Side-chain changes in an antibody against a RepB family protein

The target was a RepB family plasmid replication initiator protein from the Chryseobacterium group.

Target sequence: MEEKLSFYEFTQLSKEEQYNLAFTLGEFINASEKGNVRFALYKLLNSYVEAVYDSTENKIITLTSFLKSD

Starting antibody Fv, numbered sequentially along each chain: VH: QVQLQQSGPRLVRPSQTLSLTCAISGDPSSNIFVYWSWIRQSPSRGLEWLGRTFFLDSWYNDYAVSVKSRITVNPDTSRNQFTLQLNSVTPEDTALYYCARWDVLTRALDIWGQGTLVTVSS VL: QSALTQPASVSGSPGQSITISCTGTSSDVGGYNRFSWYQQHPDKAPKVLLYEVSKRPSGVSSRFSGSKSGNTASLTISGLQAEDQADYHCSSVDYSGNFVFGGGTKLTVL

Computed backbone of the complex, before any changes:
């Protein structure tokens, strides 16, 4: 099982599994800030994963995955 | 600077529980984007990752398959530390035990404790 | 056997370059660019030397470089010095995000 995890299969994983895959295997693309909220974007397989982090509450708010079309 | 200081007994009898503590000091650090990990080292097996605890919206754990049935890693945020419990030990659990931090920025175990040699013997 | 294979030992003379290999033994280990290397001197904890195949933390000499081809990562030490005599451990991540280590390589500086 190399890079065959589909976008659909990724979305069916638990939050813990998504976090582990994005942060250990994903390619960091960029980060941005808006107030006390930080956005970190990762590329994983053929999908993108965005982590939204609250720096004041010191916790992950959401993990969102999506396909990018241009 | 984050530092990790280990404590715990160095001799444990077979069938008992091995318990170690890793105290975290230095910078106030986020519990997010890090894995708090335990690794052991023996001449026969080299370095062996045992497990980790980490925080998202609550605390989660992942454990190595080889020890999954016997291990617990617990955070203790009030004392800024985390612990290892390994149940039902045998002499094969004799090893040098390390705690270590994995950080998402370095994507490596970038800070290690000093190590604790634990001997399992009657 | 570990999920990552390293040679048990390597040796070199001061000033030479040496390379230590680390190969994933299954398709779900080392298929991505998540290899790291740790240096361990006697009676000391391991210390991260390289991460993400080739990136050096602050304070690590540029004599240490890394590369990857397929499932095999390589650590190269150029301009070998006596203090480079140590154990070198490679590490990677499996597809579940769990850490794995190689068996270690003892480097002897002659």
């Amino acid at each position: 099982m190399e890079e065959k995890l589909s976008f659909y299969e990724f979305t069916q994983l638990s939050k813990e599994e998504q976090y582990n895959l994005a942060f250990t295997l994903g390619e960091f693309i960029n980060a941005s800030e808006k107030g006390n909220v930080r956005f970190a974007l990762y590329k994983l397989l053929n999908s993108y994963v965005e982590a939204v982090y609250d720096s004041t509450e010191n916790k992950i708010i959401t993990l969102t995955s999506f396909l990018k079309s241009d | 600077q984050v530092q990790l200081q280990q404590s715990g007994p160095r001799l444990v009898r077979p069938s008992q529980t091995l318990s170690l503590t890793c105290a975290i000091s230095g910078d106030p650090s986020s519990n997010i984007f890090v894995y708090w990990s335990w690794i052991r080292q023996s001449p026969s097996r080299g370095l062996e990752w045992l497990g980790r605890t980490f925080f998202l919206d609550s605390w989660y754990n992942d454990y190595a398959v080889s020890v999954k049935s016997r291990i617990t890693v617990n955070p203790d945020t009030s004392r800024n530390q985390f612990t290892l419990q390994l149940n039902s030990v045998t002499p094969e659990d004799t090893a040098l035990y390390y705690c270590a931090r994995w950080d998402v920025l370095t994507r490596a175990l970038d800070i290690w404790g000093q190590g604790t040699l634990v001997t399992v013997s009657s | 056997q570990s999920a990552l294979t390293q040679p048990a030992s390597v040796s070199g003379s001061p000033g030479q370059s040496i390379t230590i290999s680390c190969t994933g033994t299954s398709s779900d280990v080392g298929g991505y660019n998540r290899f790291s290397w740790y240096q361990q001197h006697p009676d000391k904890a391991p210390k991260v030397l390289l991460y993400e195949v080739s990136k050096r933390p602050s304070g690590v000499s540029s004599r240490f470089s890394g590369s990857k081809s397929g499932n095999t990562a390589s650590l190269t030490i150029s301009g070998l010095q006596a203090e480079d005599q140590a154990d070198y451990h490679c590490s990677s991540v499996d597809y579940s995000g769990n850490f794995v280590f190689g068996g270690g390589t003892k480097l002897t500086v002659l």

All structures and binding effects described here were predicted by computation, and none was measured in a laboratory.

Variant 1 changed heavy-chain serine 30 to threonine, light-chain tyrosine 32 to glutamine and light-chain aspartate 94 to arginine. The serine had hydrogen-bonded to target Asn58, the tyrosine had rested against target Glu3, Leu25 and Leu45, and the aspartate had grazed Leu25. The variant scored below the starting design, which remained the current lead. It could not be placed reliably on the target, and no single change could be blamed.

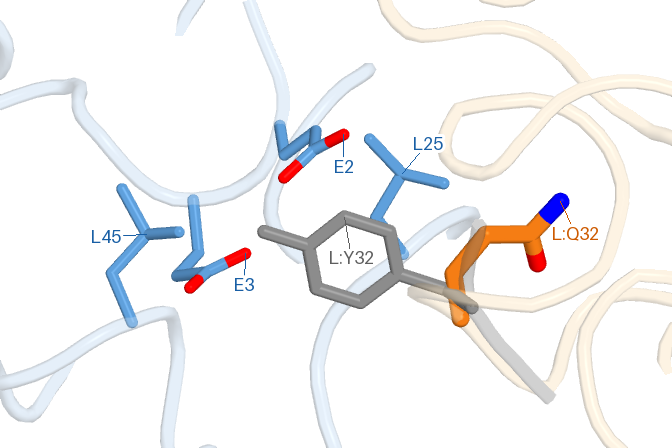
Light-chain tyrosine 32 (gray) to glutamine (orange), overlaid on the earlier pose, with target Glu2, Glu3, Leu25 and Leu45 in blue. Dashes in these pictures mark polar contacts in a single prediction; some don't hold up in repeat predictions, and the text doesn't count them.

Variant 2 changed only light-chain aspartate 94 to tryptophan, in CDR-L3 at the fringe of target Leu25. The modelled interaction got weaker. The binding geometry was uncertain, but this loop may have had little room for a long or bulky side chain.

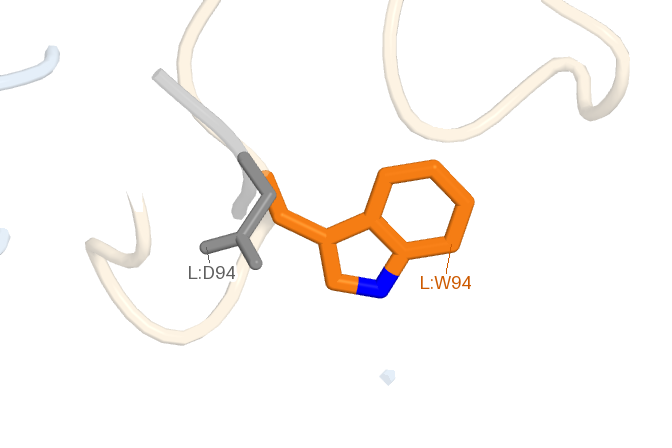
Light-chain aspartate 94 to tryptophan, with no target residue near enough to draw.

Variant 3 combined heavy-chain phenylalanine 33 to tyrosine, light-chain tyrosine 32 to phenylalanine and light-chain serine 96 to aspartate. Heavy-chain Phe33 had contacted target Phe23, Tyr53 and Ile60, with its backbone bonded to Tyr19. The tyrosine had touched target Glu3, Leu25 and Leu45, and the serine had skimmed Asn20 and Leu21. This combination came out behind in the prediction, with no dependable structure to explain why.

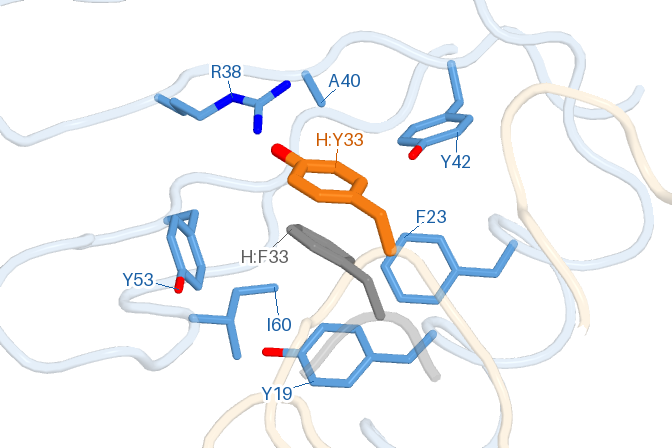
Heavy-chain phenylalanine 33 to tyrosine, among target residues including Tyr19, Phe23, Tyr53 and Ile60.

Variant 4 paired heavy-chain leucine 56 to histidine with heavy-chain arginine 107 to serine. The leucine had lain against target Lys15, Tyr19 and Ile60, while the arginine had hydrogen-bonded to the target backbone at Phe23 and Gly26. The pair scored below the current lead. Its placement was unresolved; serine may have been too short to reach that backbone, though neither change was tested alone.

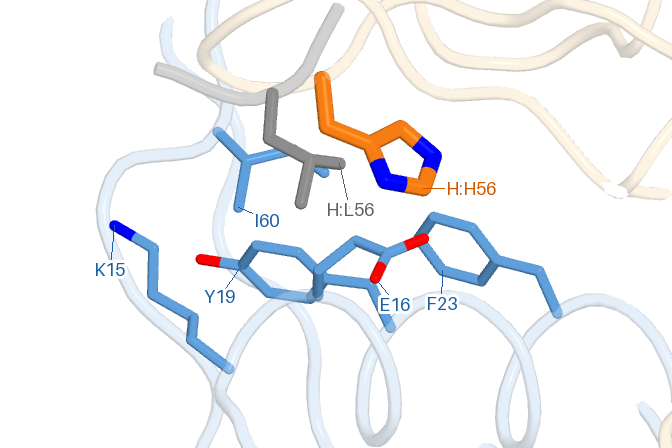
Heavy-chain leucine 56 to histidine, near target Lys15, Glu16, Tyr19, Phe23 and Ile60.

Variant 5 changed heavy-chain leucine 56 to proline, at the same CDR-H2 site beside target Lys15, Tyr19 and Ile60. The modelled interaction got far stronger, and this became the current lead. Proline nestled against target Tyr19 and Phe23, and a backbone-to-backbone hydrogen bond formed with Ile60. Neighbours shifted too: heavy-chain Tyr35 traded target Tyr19 for Phe23, and heavy-chain Phe33 lost target Phe23 and Ile60. Proline's ring restricts the backbone, so it plausibly held the loop in a shape that suited this surface.

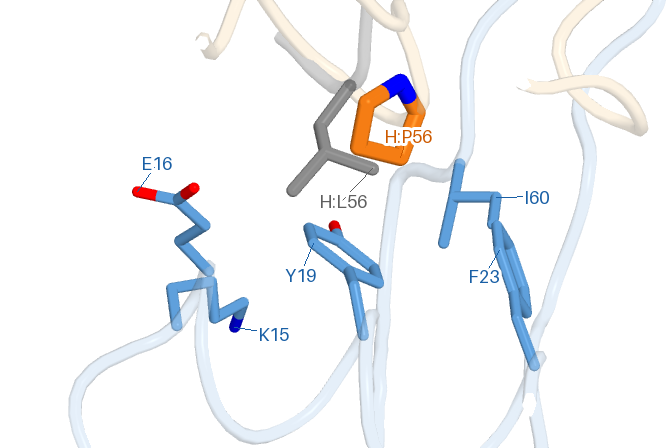
Heavy-chain leucine 56 to proline, near target Lys15, Glu16, Tyr19, Phe23 and Ile60.

Variant 6 changed heavy-chain phenylalanine 55 to leucine, heavy-chain asparagine 61 to lysine and light-chain arginine 34 to tryptophan. The first two had only brushed target Asn58 and Glu16, respectively, whereas the arginine had bonded to the target backbone at Thr24 and Leu25. The prediction put this variant far behind. No trustworthy complex emerged. Losing arginine's flexible hydrogen-bond donors was one possible cause, inseparable from the other changes.

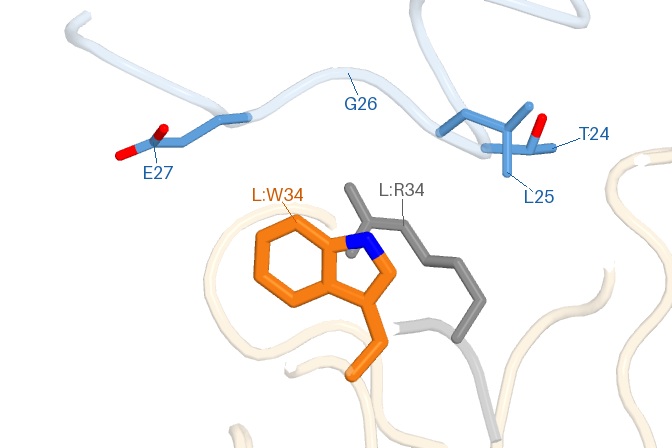
Light-chain arginine 34 to tryptophan, beside target Thr24, Leu25, Gly26 and Glu27.

Variant 7 joined heavy-chain serine 30 to threonine, heavy-chain tyrosine 35 to glutamate and light-chain valine 93 to phenylalanine. The serine's backbone had bonded to target Asn58. The tyrosine had bonded to target Asn20 and covered Phe23 and Thr24, and the valine had met target Thr24 and Leu25. The variant scored far below the current lead. Its contacts could not be established, but a partly buried charge or a crowding ring might have contributed.

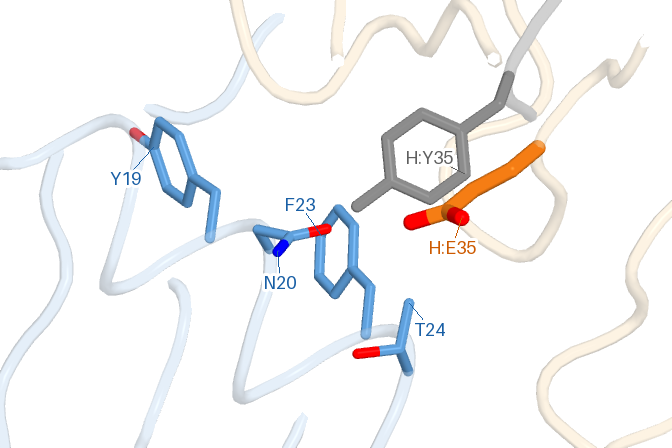
Heavy-chain tyrosine 35 to glutamate, with target Tyr19, Asn20, Phe23 and Thr24.

Variant 8 changed light-chain tyrosine 95 to serine, removing a CDR-L3 ring that had leaned on target Lys4. The prediction was about level, and the current lead stayed. Serine made only glancing contact with target Leu21 and Leu25, which suggested that the ring had contributed little.

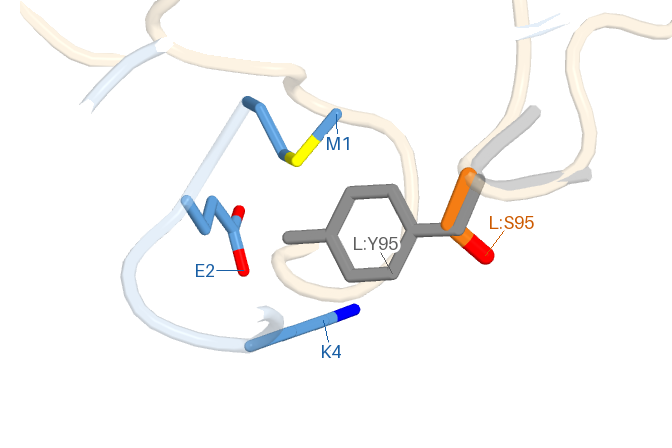
Light-chain tyrosine 95 to serine, near target Met1, Glu2 and Lys4.

Variant 9 changed heavy-chain serine 30 to asparagine and light-chain glycine 31 to arginine. The serine had bonded through its backbone to target Asn58, and the CDR-L1 glycine had lacked a consistent partner. This variant came out ahead in the prediction and became the current lead. Asparagine kept the backbone bond, while arginine reached target Leu45. Added surface and a positive charge near the target's acidic N-terminus may have helped, although the two changes were not separated.

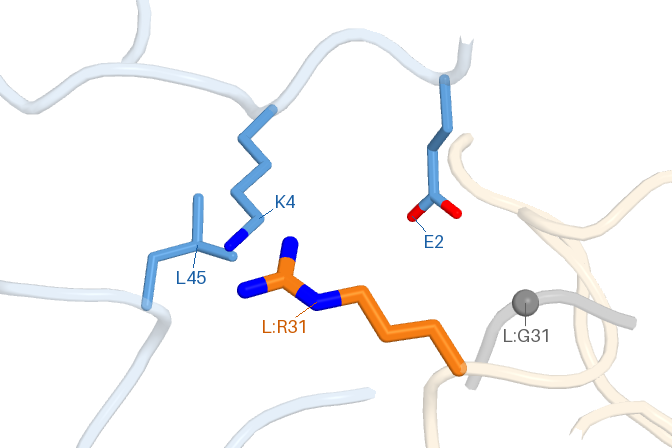
Light-chain glycine 31 to arginine, with target Glu2, Lys4 and Leu45.

Variant 10 combined heavy-chain aspartate 57 to serine with heavy-chain arginine 107 to lysine. The aspartate had formed a salt bridge with target Lys15, hydrogen-bonded to Tyr19 and touched Lys59. The arginine had bonded to the target backbone at Phe23, Thr24 and Gly26. The modelled interaction became much weaker. Serine bonded to target Glu16 instead, and lysine kept the Phe23 and Gly26 bonds but missed Thr24. The lost salt bridge was a plausible cost, though its effect was not isolated.

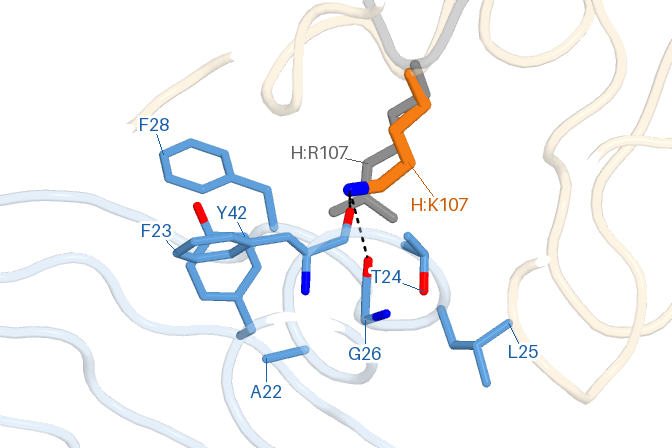
Heavy-chain arginine 107 to lysine, beside target residues including Phe23, Thr24 and Gly26.

Variant 11 changed heavy-chain proline 56 to alanine. Proline had pressed against target Tyr19 and shared a backbone hydrogen bond with Ile60. Alanine scored far below the current lead. It preserved both contacts, and only the touch of heavy-chain Ile32 on target Asn58 disappeared, so contacts hardly explained the drop. The result fitted the idea that proline's rigidity mattered.

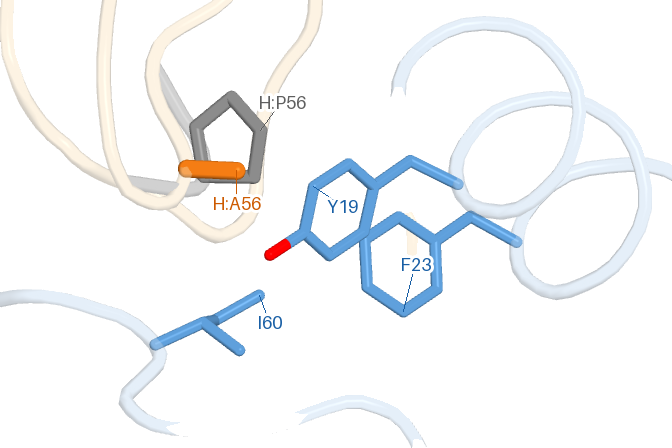
Heavy-chain proline 56 to alanine, with target Tyr19, Phe23 and Ile60.

Variant 12 changed heavy-chain tyrosine 35 to phenylalanine in CDR-H1, where tyrosine had hydrogen-bonded to target Asn20 and rested on Thr24. It came out behind in the prediction. The ring contacted target Phe23 and Thr24, but its bond to Asn20 was gone, as was that from heavy-chain Asp62. Heavy-chain Arg52 and light-chain Ser96 picked up bonds to target Asn20, apparently without making up for the missing hydroxyl.

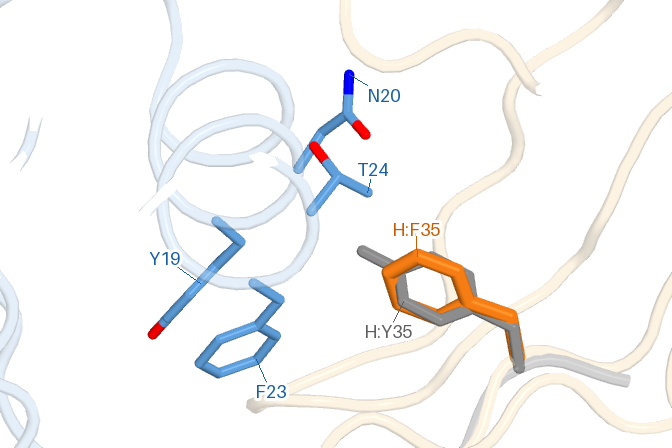
Heavy-chain tyrosine 35 to phenylalanine, with target Tyr19, Asn20, Phe23 and Thr24.

Variant 13 changed heavy-chain valine 104 to threonine, at a CDR-H3 position lying against target Phe23. The modelled interaction was essentially unchanged, and the change was not kept. Threonine made the same contact, probably because its branched shape resembles valine's.

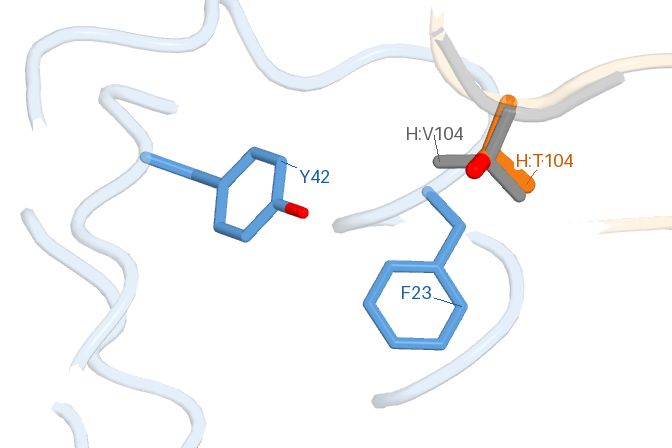
Heavy-chain valine 104 to threonine, near target Phe23 and Tyr42.

Variant 14 changed heavy-chain leucine 105 to glycine, heavy-chain arginine 107 to lysine and light-chain tyrosine 95 to serine. The leucine had made no lasting target contact, and the arginine had bonded to the backbone of target Phe23, Thr24 and Gly26. The tyrosine had grazed the target's N-terminus, Leu21 and Leu25. The variant scored above the current lead and replaced it. Glycine found no steady partner, lysine bonded to target Phe23 and Gly26, and serine brushed Leu21 and Leu25. These contacts did not explain the gain; glycine may have let CDR-H3 settle more comfortably, but it was never tested alone.

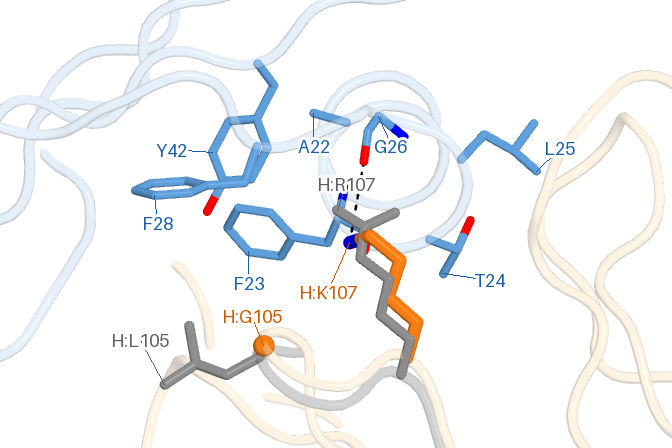
Heavy-chain arginine 107 to lysine and leucine 105 to glycine, near target residues including Phe23, Thr24 and Gly26.

Variant 15 changed light-chain tyrosine 32 to glycine, deleting a ring that had covered target Leu25 and Leu45. It finished about even in the prediction and was not adopted. Glycine made no stable contact, and light-chain Arg34 lost its bonds to the backbone of target Thr24 and Gly26. Those contacts seemed dispensable in this setting.

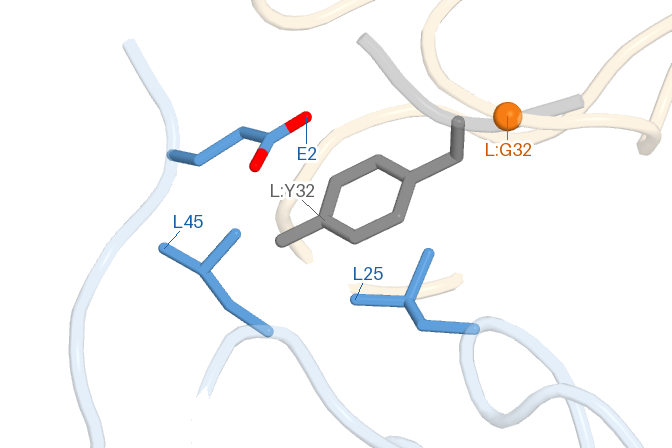
Light-chain tyrosine 32 to glycine, with target Glu2, Leu25 and Leu45.

Variant 16 changed light-chain glycine 97 to serine, where CDR-L3 had lightly touched target Leu21 and Thr24. It scored about the same as the current lead, which was retained. Serine met target Asn20 and hydrogen-bonded to its backbone and to Thr24. Such bonds may merely have replaced ones made with water.

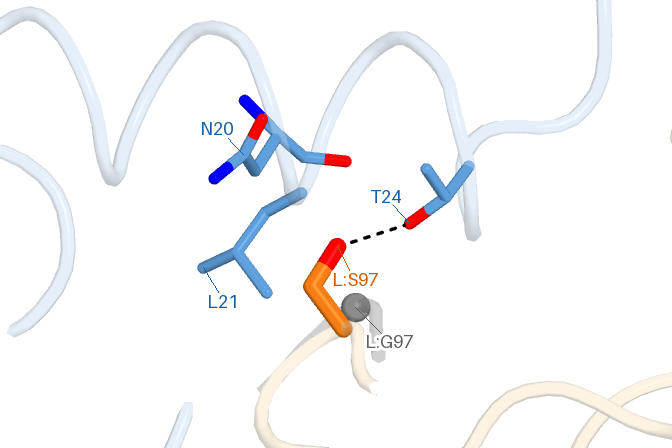
Light-chain glycine 97 to serine, beside target Asn20, Leu21 and Thr24.

The best design overall was variant 14, far ahead of the start in the prediction. It carried heavy-chain Asn30, Pro56, Gly105 and Lys107, together with light-chain Arg31 and Ser95.

Final sequence: VH: QVQLQQSGPRLVRPSQTLSLTCAISGDPSNNIFVYWSWIRQSPSRGLEWLGRTFFPDSWYNDYAVSVKSRITVNPDTSRNQFTLQLNSVTPEDTALYYCARWDVGTKALDIWGQGTLVTVSS VL: QSALTQPASVSGSPGQSITISCTGTSSDVGRYNRFSWYQQHPDKAPKVLLYEVSKRPSGVSSRFSGSKSGNTASLTISGLQAEDQADYHCSSVDSSGNFVFGGGTKLTVL

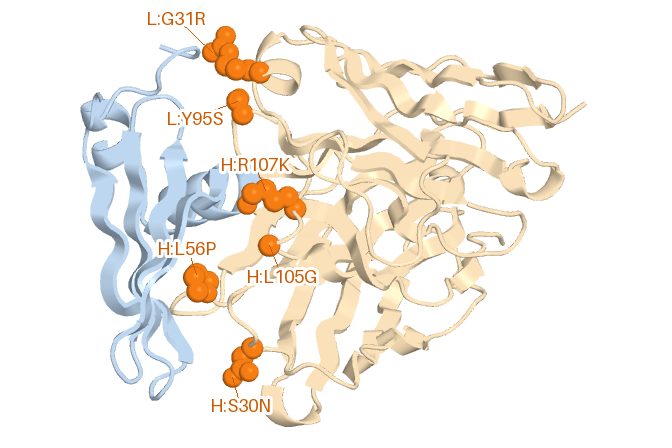
The final complex, with the target pale blue, the antibody pale orange and side chains that differ from the start as orange spheres.

The predictions favored a binder that covered the target helix from Lys15 to Leu25 and the neighbouring strand at Asn58 to Ile60. The clearest preferences were for proline at heavy-chain 56, against target Tyr19, and tyrosine at heavy-chain 35, with a ring for target Phe23 and Thr24 and a hydroxyl for Asn20. A small branched residue at heavy-chain 104 sufficed against target Phe23.

Evidence from combined changes pointed less firmly to an acid at heavy-chain 57 facing target Lys15, a compact hydrophobic residue at light-chain 93, and arginine at light-chain 31, which met target Glu2 and Glu3 in the final model. It also suggested long, basic hydrogen-bond donors at heavy-chain 107 and light-chain 34 for the target backbone from Phe23 to Gly26.

The predictions disfavored alanine or leucine in place of the proline, removal of the hydroxyl at heavy-chain 35, and tryptophan at light-chain 94. They were largely indifferent to losing the ring at light-chain 32 or 95, or to adding hydrogen bonds at light-chain 97.